Our target is a putative pterin-4-alpha-carbinolamine dehydratase from Bacteroidota: MKPVLTDSELHLAIPTLKAWKIENDHLVKHFRFDDFSEAFAFMSRVALLSEKLNHHAHWLAVYNKVSLSLQTHEAGGITEKDLEFARMVDDFAD

Our starting binder is a nanobody: EVQLVESGGGLVQAGGSLRLSCVASGIIVSEHILAWYRQPPGNERDWVATIFPSGPNYADSVKGRFTVSRDNAKNTLYLQMNSLEPEDTATYYCWDTRSRIWGQGTLVTVSS

The two are predicted to dock like this:
């Protein structure tokens, strides 16, 4: 099991990601799309990634806005699994 | 015990190239998130590039000029630096997210 990253380690890692933030021991990012169809397409890609990696985010979607909250539940914090997931998700939004 | 050893720094003229190496022991480079940071003289460390198992990310200031890569057989992380500018002058460090280890650094000086 990968270790939980400390706050200082997370602050060093955050610049390597695009606009992710740390909130309540979760790695959080808010996305906005042109309409629901684009938001749903994004969520579908995230869903496929989640199955591939066996790693699942908390997510909230309202029309064209999607919020993702990442944590490694079994570790009780943010790990390298969350950083890798976030990086791959950013590729979808580009 | 995890160790990271940087090498390849030196003096180079603007427009030139250098390749930095970070030889790792105690970890498997292909399975870790590893990064290059640099510390310009009299300044704080700045992020340069990170390599994830899924691929690399770069700071805007080096994108298109620097390339991070791995050699799994040598358990080594590389930073290929092209089109070097005087602003790239710094001590370069590699860093492993999981083991919390920094190397000792390697100095790159870019003369105009």
């Amino acid at each position: 099991m990968k270790p939980v990253l400390t706050d200082s380690e997370l602050h060093l890692a955050i610049p390597t990601l695009k606009a992710w933030k740390i909130e309540n021991d979760h790695l959080v990012k808010h996305f906005r799309f042109d309409d629901f169809s684009e938001a749903f397409a994004f969520m579908s890609r995230v869903a496929l990634l989640s199955e591939k990696l066996n790693h699942h985010a908390h997510w909230l979607a309202v029309y064209n806005k999607v919020s993702l909250s990442l944590q490694t539940h079994e570790a009780g914090g943010i790990t390298e699994k969350d950083l890798e997931f976030a990086r791959m998700v950013d590729d979808f939004a580009d | 015990e995890v160790q990271l050893v940087e090498s390849g720094g030196g003096l180079v003229q603007a427009g030139g190239s250098l390749r930095l190496s970070c030889v790792a022991s105690g970890i498997i480079v292909s399975e870790h998130i590893l990064a290059w940071y640099r510390q310009p003289p009299g300044n704080e460390r700045d992020w340069v590039a990170t390599i994830f198992p899924s691929g690399p990310n770069y700071a805007d200031s080096v994108k298109g000029r620097f390339t991070v890569s791995r050699d799994n057989a040598k358990n080594t992380l590389y930073l290929q630096m092209n089109s070097l500018e005087p602003e790239d002058t710094a001590t370069y460090y590699c860093w492993d997210t999981r083991s919390r280890i920094w190397g000792q650094g390697t100095l790159v000086t870019v003369s105009s």

The site brings together two helical stretches of the target. One carries Glu9, Leu12 and Thr16, with loop residues on either side; the other carries Glu80, Leu83, Glu84 and Arg87. We number each chain sequentially, without an antibody scheme. However plausible they look, the structures and binding effects here are all computed, not measured. Each candidate is built on the best so far, which we'll call the working design.

## Candidate 1: F52S and S54D

We begin with two substitutions in the binder's CDR2, F52S and S54D. Phe52 rests against the target's Leu17, Leu83, Glu84 and Arg87, while Ser54 hydrogen-bonds to Glu84 and touches Met88. The predicted outcome for binding is a steep decline, and no reliable pose emerges. Lost packing or the added charge could be responsible; this pair can't separate them.

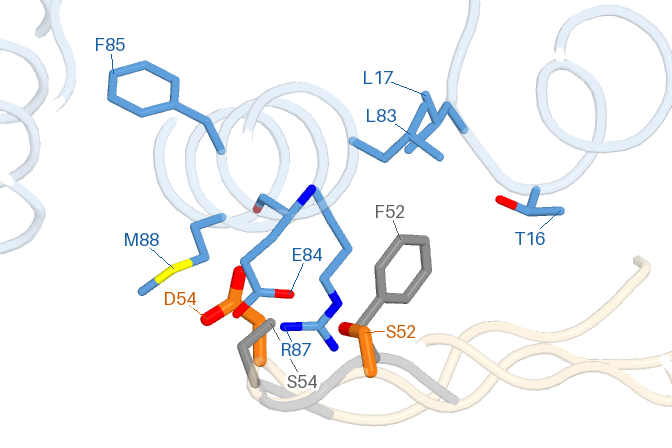
F52S and S54D laid onto the earlier pose near target Leu83, Glu84 and Arg87, with old side chains gray, new ones orange and target residues blue. Here and below, any dashes link polar atoms that lie close in one sampled model; some don't hold up in repeat predictions, and the text doesn't count them.

## Candidate 2: F52G

F52G removes the binder's ring from its place against target Leu17, Leu83, Glu84 and Arg87. As a result, predicted affinity decreases sharply. The binder can't be placed with confidence, which suggests that the ring anchors this loop.

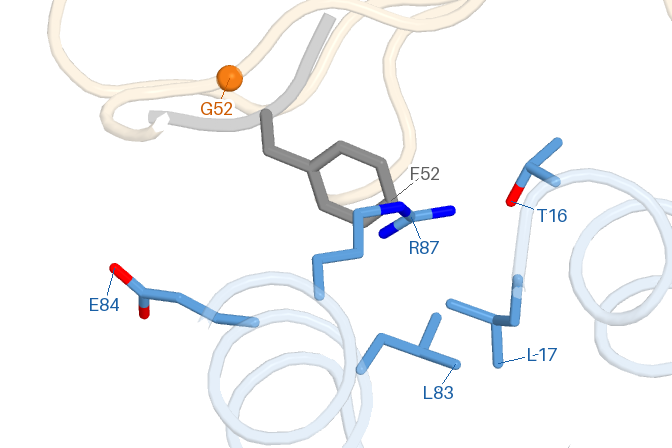
F52G beside target Leu17, Leu83, Glu84 and Arg87.

## Candidate 3: W95I

Now to CDR3, where W95I replaces a tryptophan lying against target Leu12. This makes the nanobody bind worse in the prediction. We have no trustworthy pose to inspect, but isoleucine, though hydrophobic, may be too small to stand in for the broad indole ring.

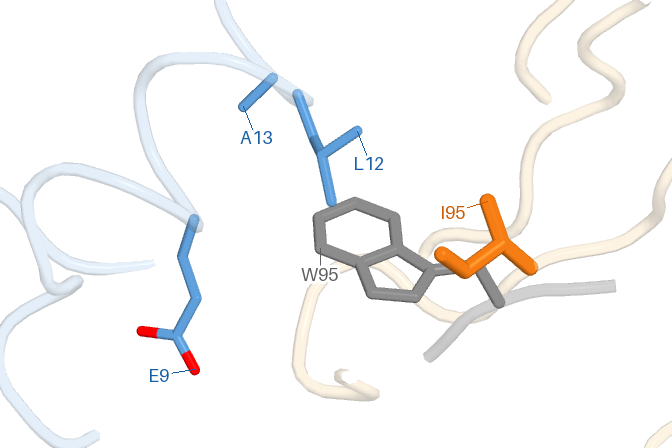
W95I beside target Glu9, Leu12 and Ala13.

## Candidate 4: T50S

T50S takes a methyl group from binder Thr50, which touches target Thr16. Engineered into the working design, it loosens modelled binding. Serine still touches Thr16, and binder Arg100 even gains a hydrogen bond to the backbone of target Val4, so the contacts don't explain the decline.

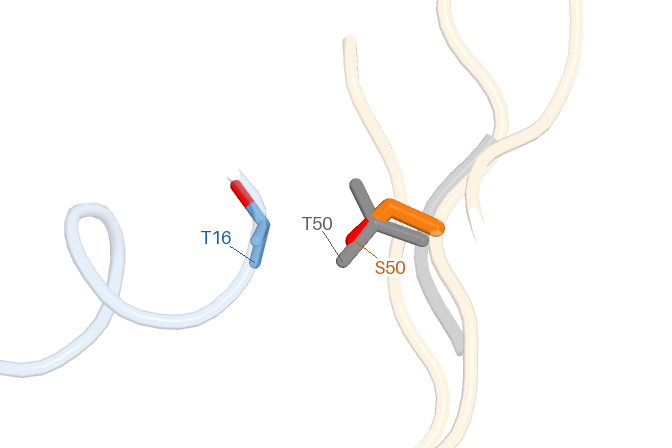
T50S beside target Thr16.

## Candidate 5: S54D

Here is S54D alone. Recall that the binder's serine touches target Met88 and hydrogen-bonds to Glu84 through both backbone and side chain. The computed call is a large loss, with no dependable pose. Aspartate probably suffers by putting a negative charge beside Glu84, where there was a hydrogen-bond donor.

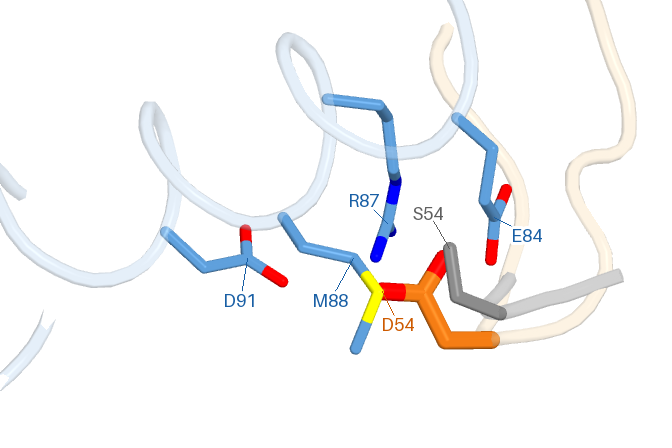
S54D laid onto the earlier pose, near target Glu84, Met88 and Asp91.

## Candidate 6: F52L

F52L keeps a hydrophobic side chain where the binder's phenylalanine meets target Leu17, Leu83, Glu84 and Arg87. Under this substitution, expected affinity goes far down, and the pose is again uncertain. Greasiness alone seems insufficient; the ring's size and flat shape probably matter.

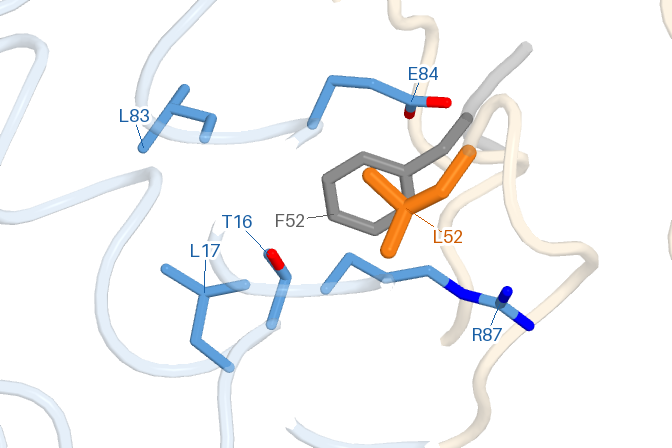
F52L laid onto the earlier pose, near target Leu17, Leu83, Glu84 and Arg87.

## Candidate 7: T97W

Still on the starting sequence, we come to T97W, at a CDR3 threonine that touches target Glu80. The predicted outcome is a large improvement, and this becomes the working design.

Trp97 reaches target Leu5, Glu9, Leu12, Ala13 and Leu83. The likely benefit is that one large ring covers a mostly hydrophobic patch spanning both helices. Elsewhere, binder Arg100 gains hydrogen bonds to the target backbone at Pro3 and Val4, binder Thr50 trades packing for a hydrogen bond with Thr16, and binder Ile33 loses touch with Glu80 and Leu83.

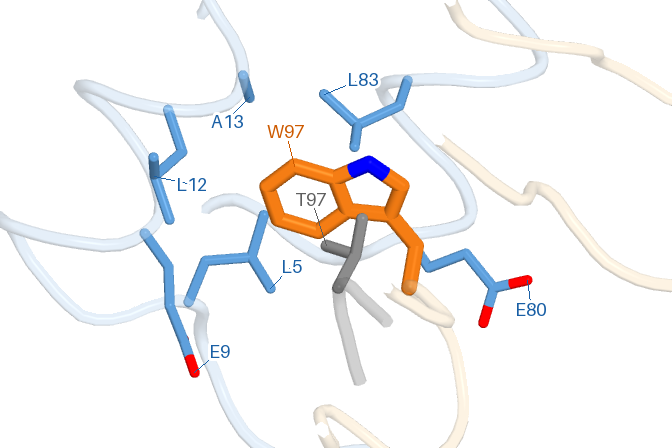
T97W among target Leu5, Glu9, Leu12, Ala13, Glu80 and Leu83.

## Candidate 8: P56I and R98N

Next come P56I and R98N together. In the working design, Pro56 only grazes target Arg87, while Arg98 forms a salt bridge with target Glu80. As a result of the pair, computed affinity increases, and we carry both forward.

Ile56 likewise just brushes Arg87, and Asn98 touches Glu80 without the bridge. Binder Ser54 recovers contacts with Glu84 and Met88, and Ile33 with Glu80, while binder Asn57 and Arg100 give up some hydrogen bonding. The loops may settle better overall, but we can't credit either substitution alone.

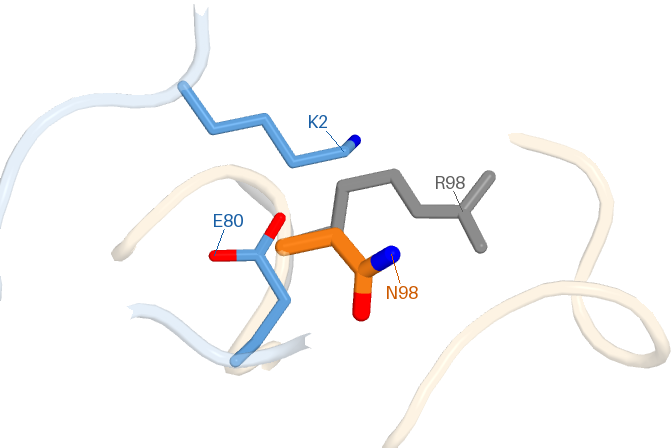
R98N beside target Lys2 and Glu80.

## Candidate 9: N57G

N57G removes a CDR2 side chain that hydrogen-bonds to the backbone of target Thr16. The nanobody is predicted to bind worse. Glycine hardly reaches target Arg87, binder Trp47 and Thr50 lose their own hydrogen bonds to Thr16, and Phe52 slips off target Leu83. The asparagine may help hold this whole region in register.

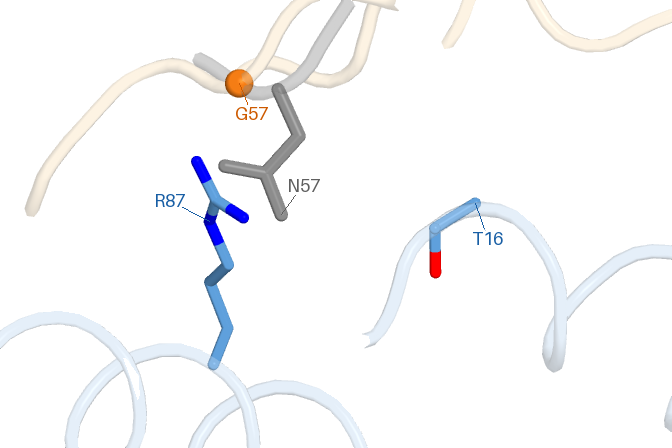
N57G beside target Thr16 and Arg87.

## Candidate 10: N57D

N57D swaps that same amide, bonded to the target's Thr16 backbone, for a carboxylate. Built into the working design, it loosens predicted binding. Asp57 forms a salt bridge with target Arg87, but the bond to Thr16 goes, as do binder Trp47's hydrogen bond to Thr16 and Ser54's backbone bond to Glu84. Neither aspartate nor glycine has a side-chain donor, which may explain both results.

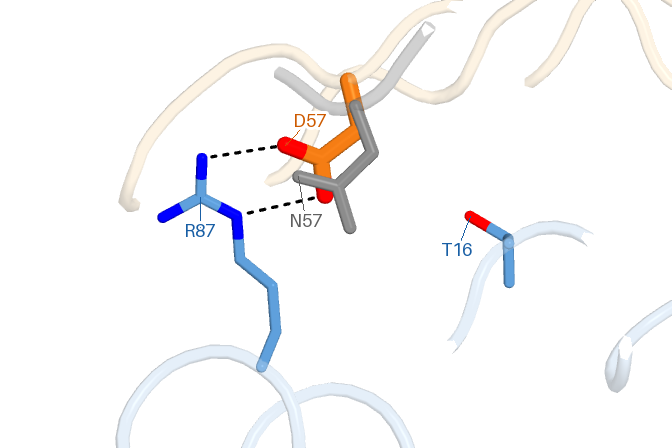
N57D beside target Thr16 and Arg87.

## Candidate 11: F52I and G55V

F52I and G55V put branched side chains into CDR2. Phe52 currently contacts target Leu83, Glu84 and Arg87, and Gly55 just skims Arg87. The modelled call is a heavy loss, without a credible pose. That fits the other replacements of Phe52, though the valine may contribute too.

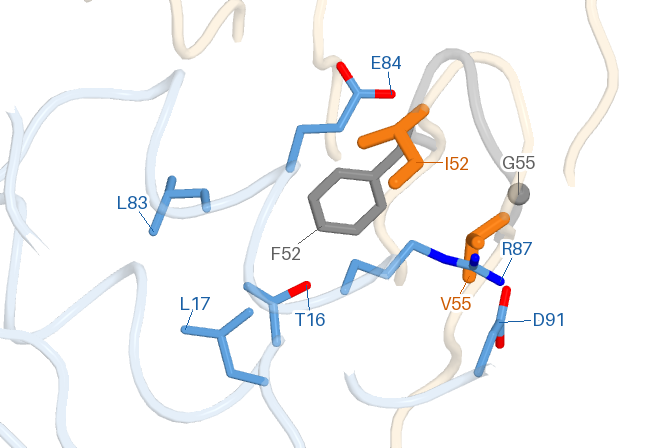
F52I and G55V laid onto the earlier pose, near target Leu83, Glu84, Arg87 and Asp91.

## Candidate 12: G55N

G55N changes only the binder's glycine, with its faint contact to target Arg87. Under this substitution, predicted affinity goes down steeply, and no pose is convincing. So slight a contact can't explain that. Perhaps the turn needs glycine's backbone freedom, or has no room for a side chain.

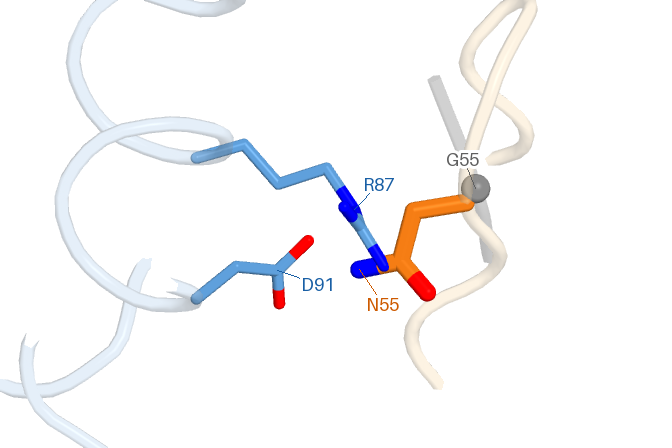
G55N laid onto the earlier pose, near target Arg87 and Asp91.

## Candidate 13: N98S

N98S shortens the CDR3 asparagine that rests on target Glu80. The computed outcome for binding is a decline. Yet Ser98 hydrogen-bonds to target Lys2 and Glu80, and binder Asn57 regains its bond to Arg87. Meanwhile, binder Arg100 loses a salt bridge to Glu80, which may outweigh those additions.

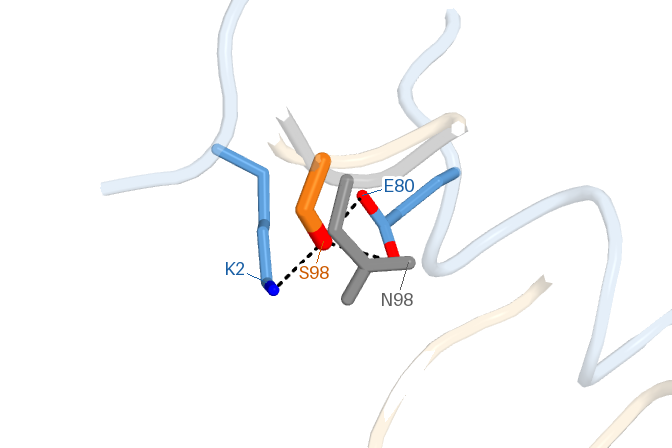
N98S beside target Lys2 and Glu80.

## Candidate 14: R100H

R100H replaces that binder arginine, which pairs with target Glu9 and Glu80, touches Leu5 and hydrogen-bonds to the Pro3 backbone. As a result, expected affinity decreases. Histidine keeps Leu5 and hydrogen-bonds to Glu9, but the salt bridges and the Pro3 bond disappear. Shorter and mostly neutral, it is probably a poorer partner for these glutamates.

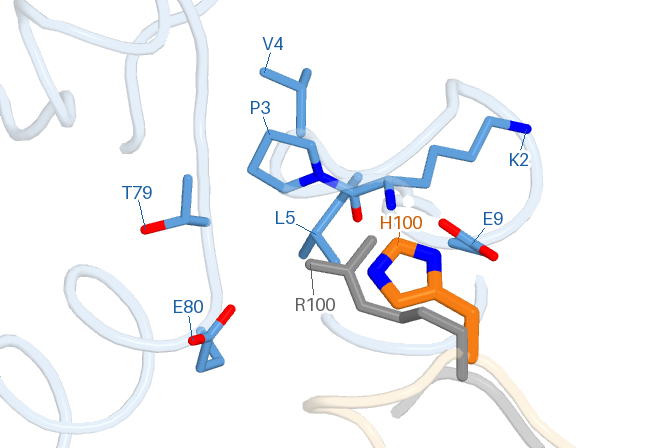
R100H among target Pro3, Leu5, Glu9 and Glu80.

## Candidate 15: S54E and G55W

S54E and G55W enlarge neighbouring CDR2 residues. Ser54 now hydrogen-bonds to target Glu84 and Arg87 and touches Met88, while Gly55 scarcely meets Arg87. The pair makes the nanobody bind far worse in the prediction, leaving its placement unresolved. Charge repulsion and a crowded turn would each fit what we've seen, and we can't apportion the effect.

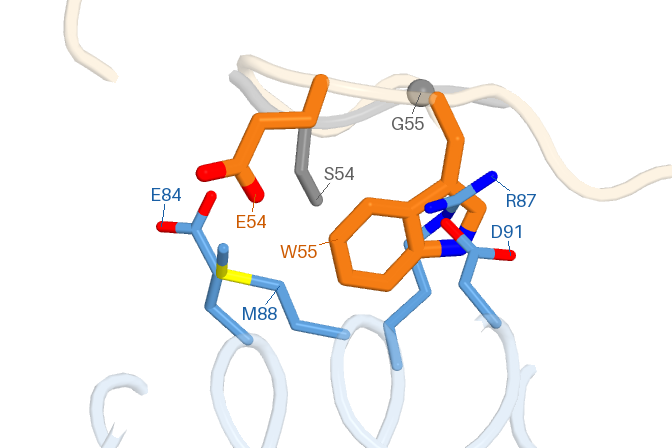
S54E and G55W laid onto the earlier pose, near target Glu84, Arg87, Met88 and Asp91.

## Candidate 16: P53I

P53I replaces a CDR2 proline that leans on target Glu84. Engineered into the working design, it tightens predicted binding, and we keep it. Ile53 retains the packing and adds a hydrogen bond from its backbone to Glu84. Proline has no backbone NH, so freeing that donor is a plausible reason. Binder Phe52 also regains target Leu17, and Asn57 its hydrogen bond to Arg87.

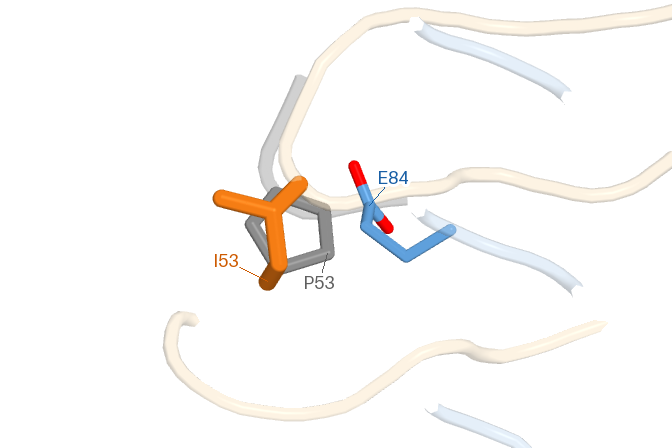
P53I beside target Glu84.

## What this target wants

The best design carries P53I, P56I, T97W and R98N, has a confidently modelled interface, and is predicted to bind far better than the start: EVQLVESGGGLVQAGGSLRLSCVASGIIVSEHILAWYRQPPGNERDWVATIFISGINYADSVKGRFTVSRDNAKNTLYLQMNSLEPEDTATYYCWDWNSRIWGQGTLVTVSS

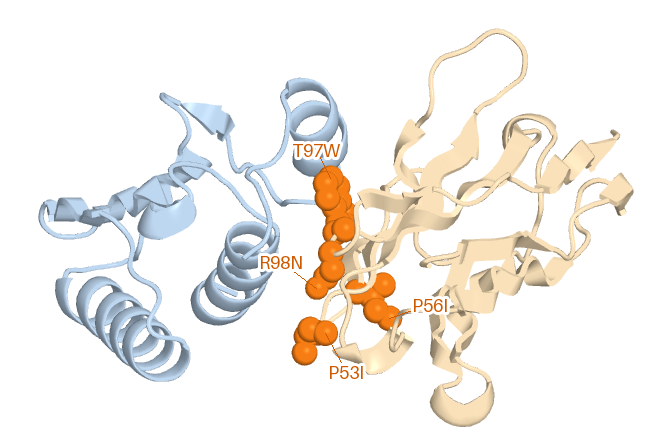
The final complex, with the target pale blue, the binder pale orange and the substituted side chains as orange spheres.

The predictions favor aromatic anchors on the binder: Phe52 against target Leu17, Leu83, Glu84 and Arg87, and Trp97 across the patch around Leu5, Leu12 and Leu83. They also prefer tryptophan to isoleucine at 95 and, for unclear reasons, threonine to serine at 50.

Around those anchors, they favor well-placed polar groups on the binder: a backbone donor at 53 and a serine at 54 for target Glu84, Asn57 for the Thr16 backbone, and Arg100 for Glu9 and Glu80. Ile56 and Asn98 earn their place as a pair, though neither makes a clear contact in the final model.

They argue against replacing the ring at 52 with something smaller, putting an acid at 54, or adding a side chain at 55. And as Asp57 and Ser98 suggest, a new salt bridge or hydrogen bond need not help when existing ones are lost along the way.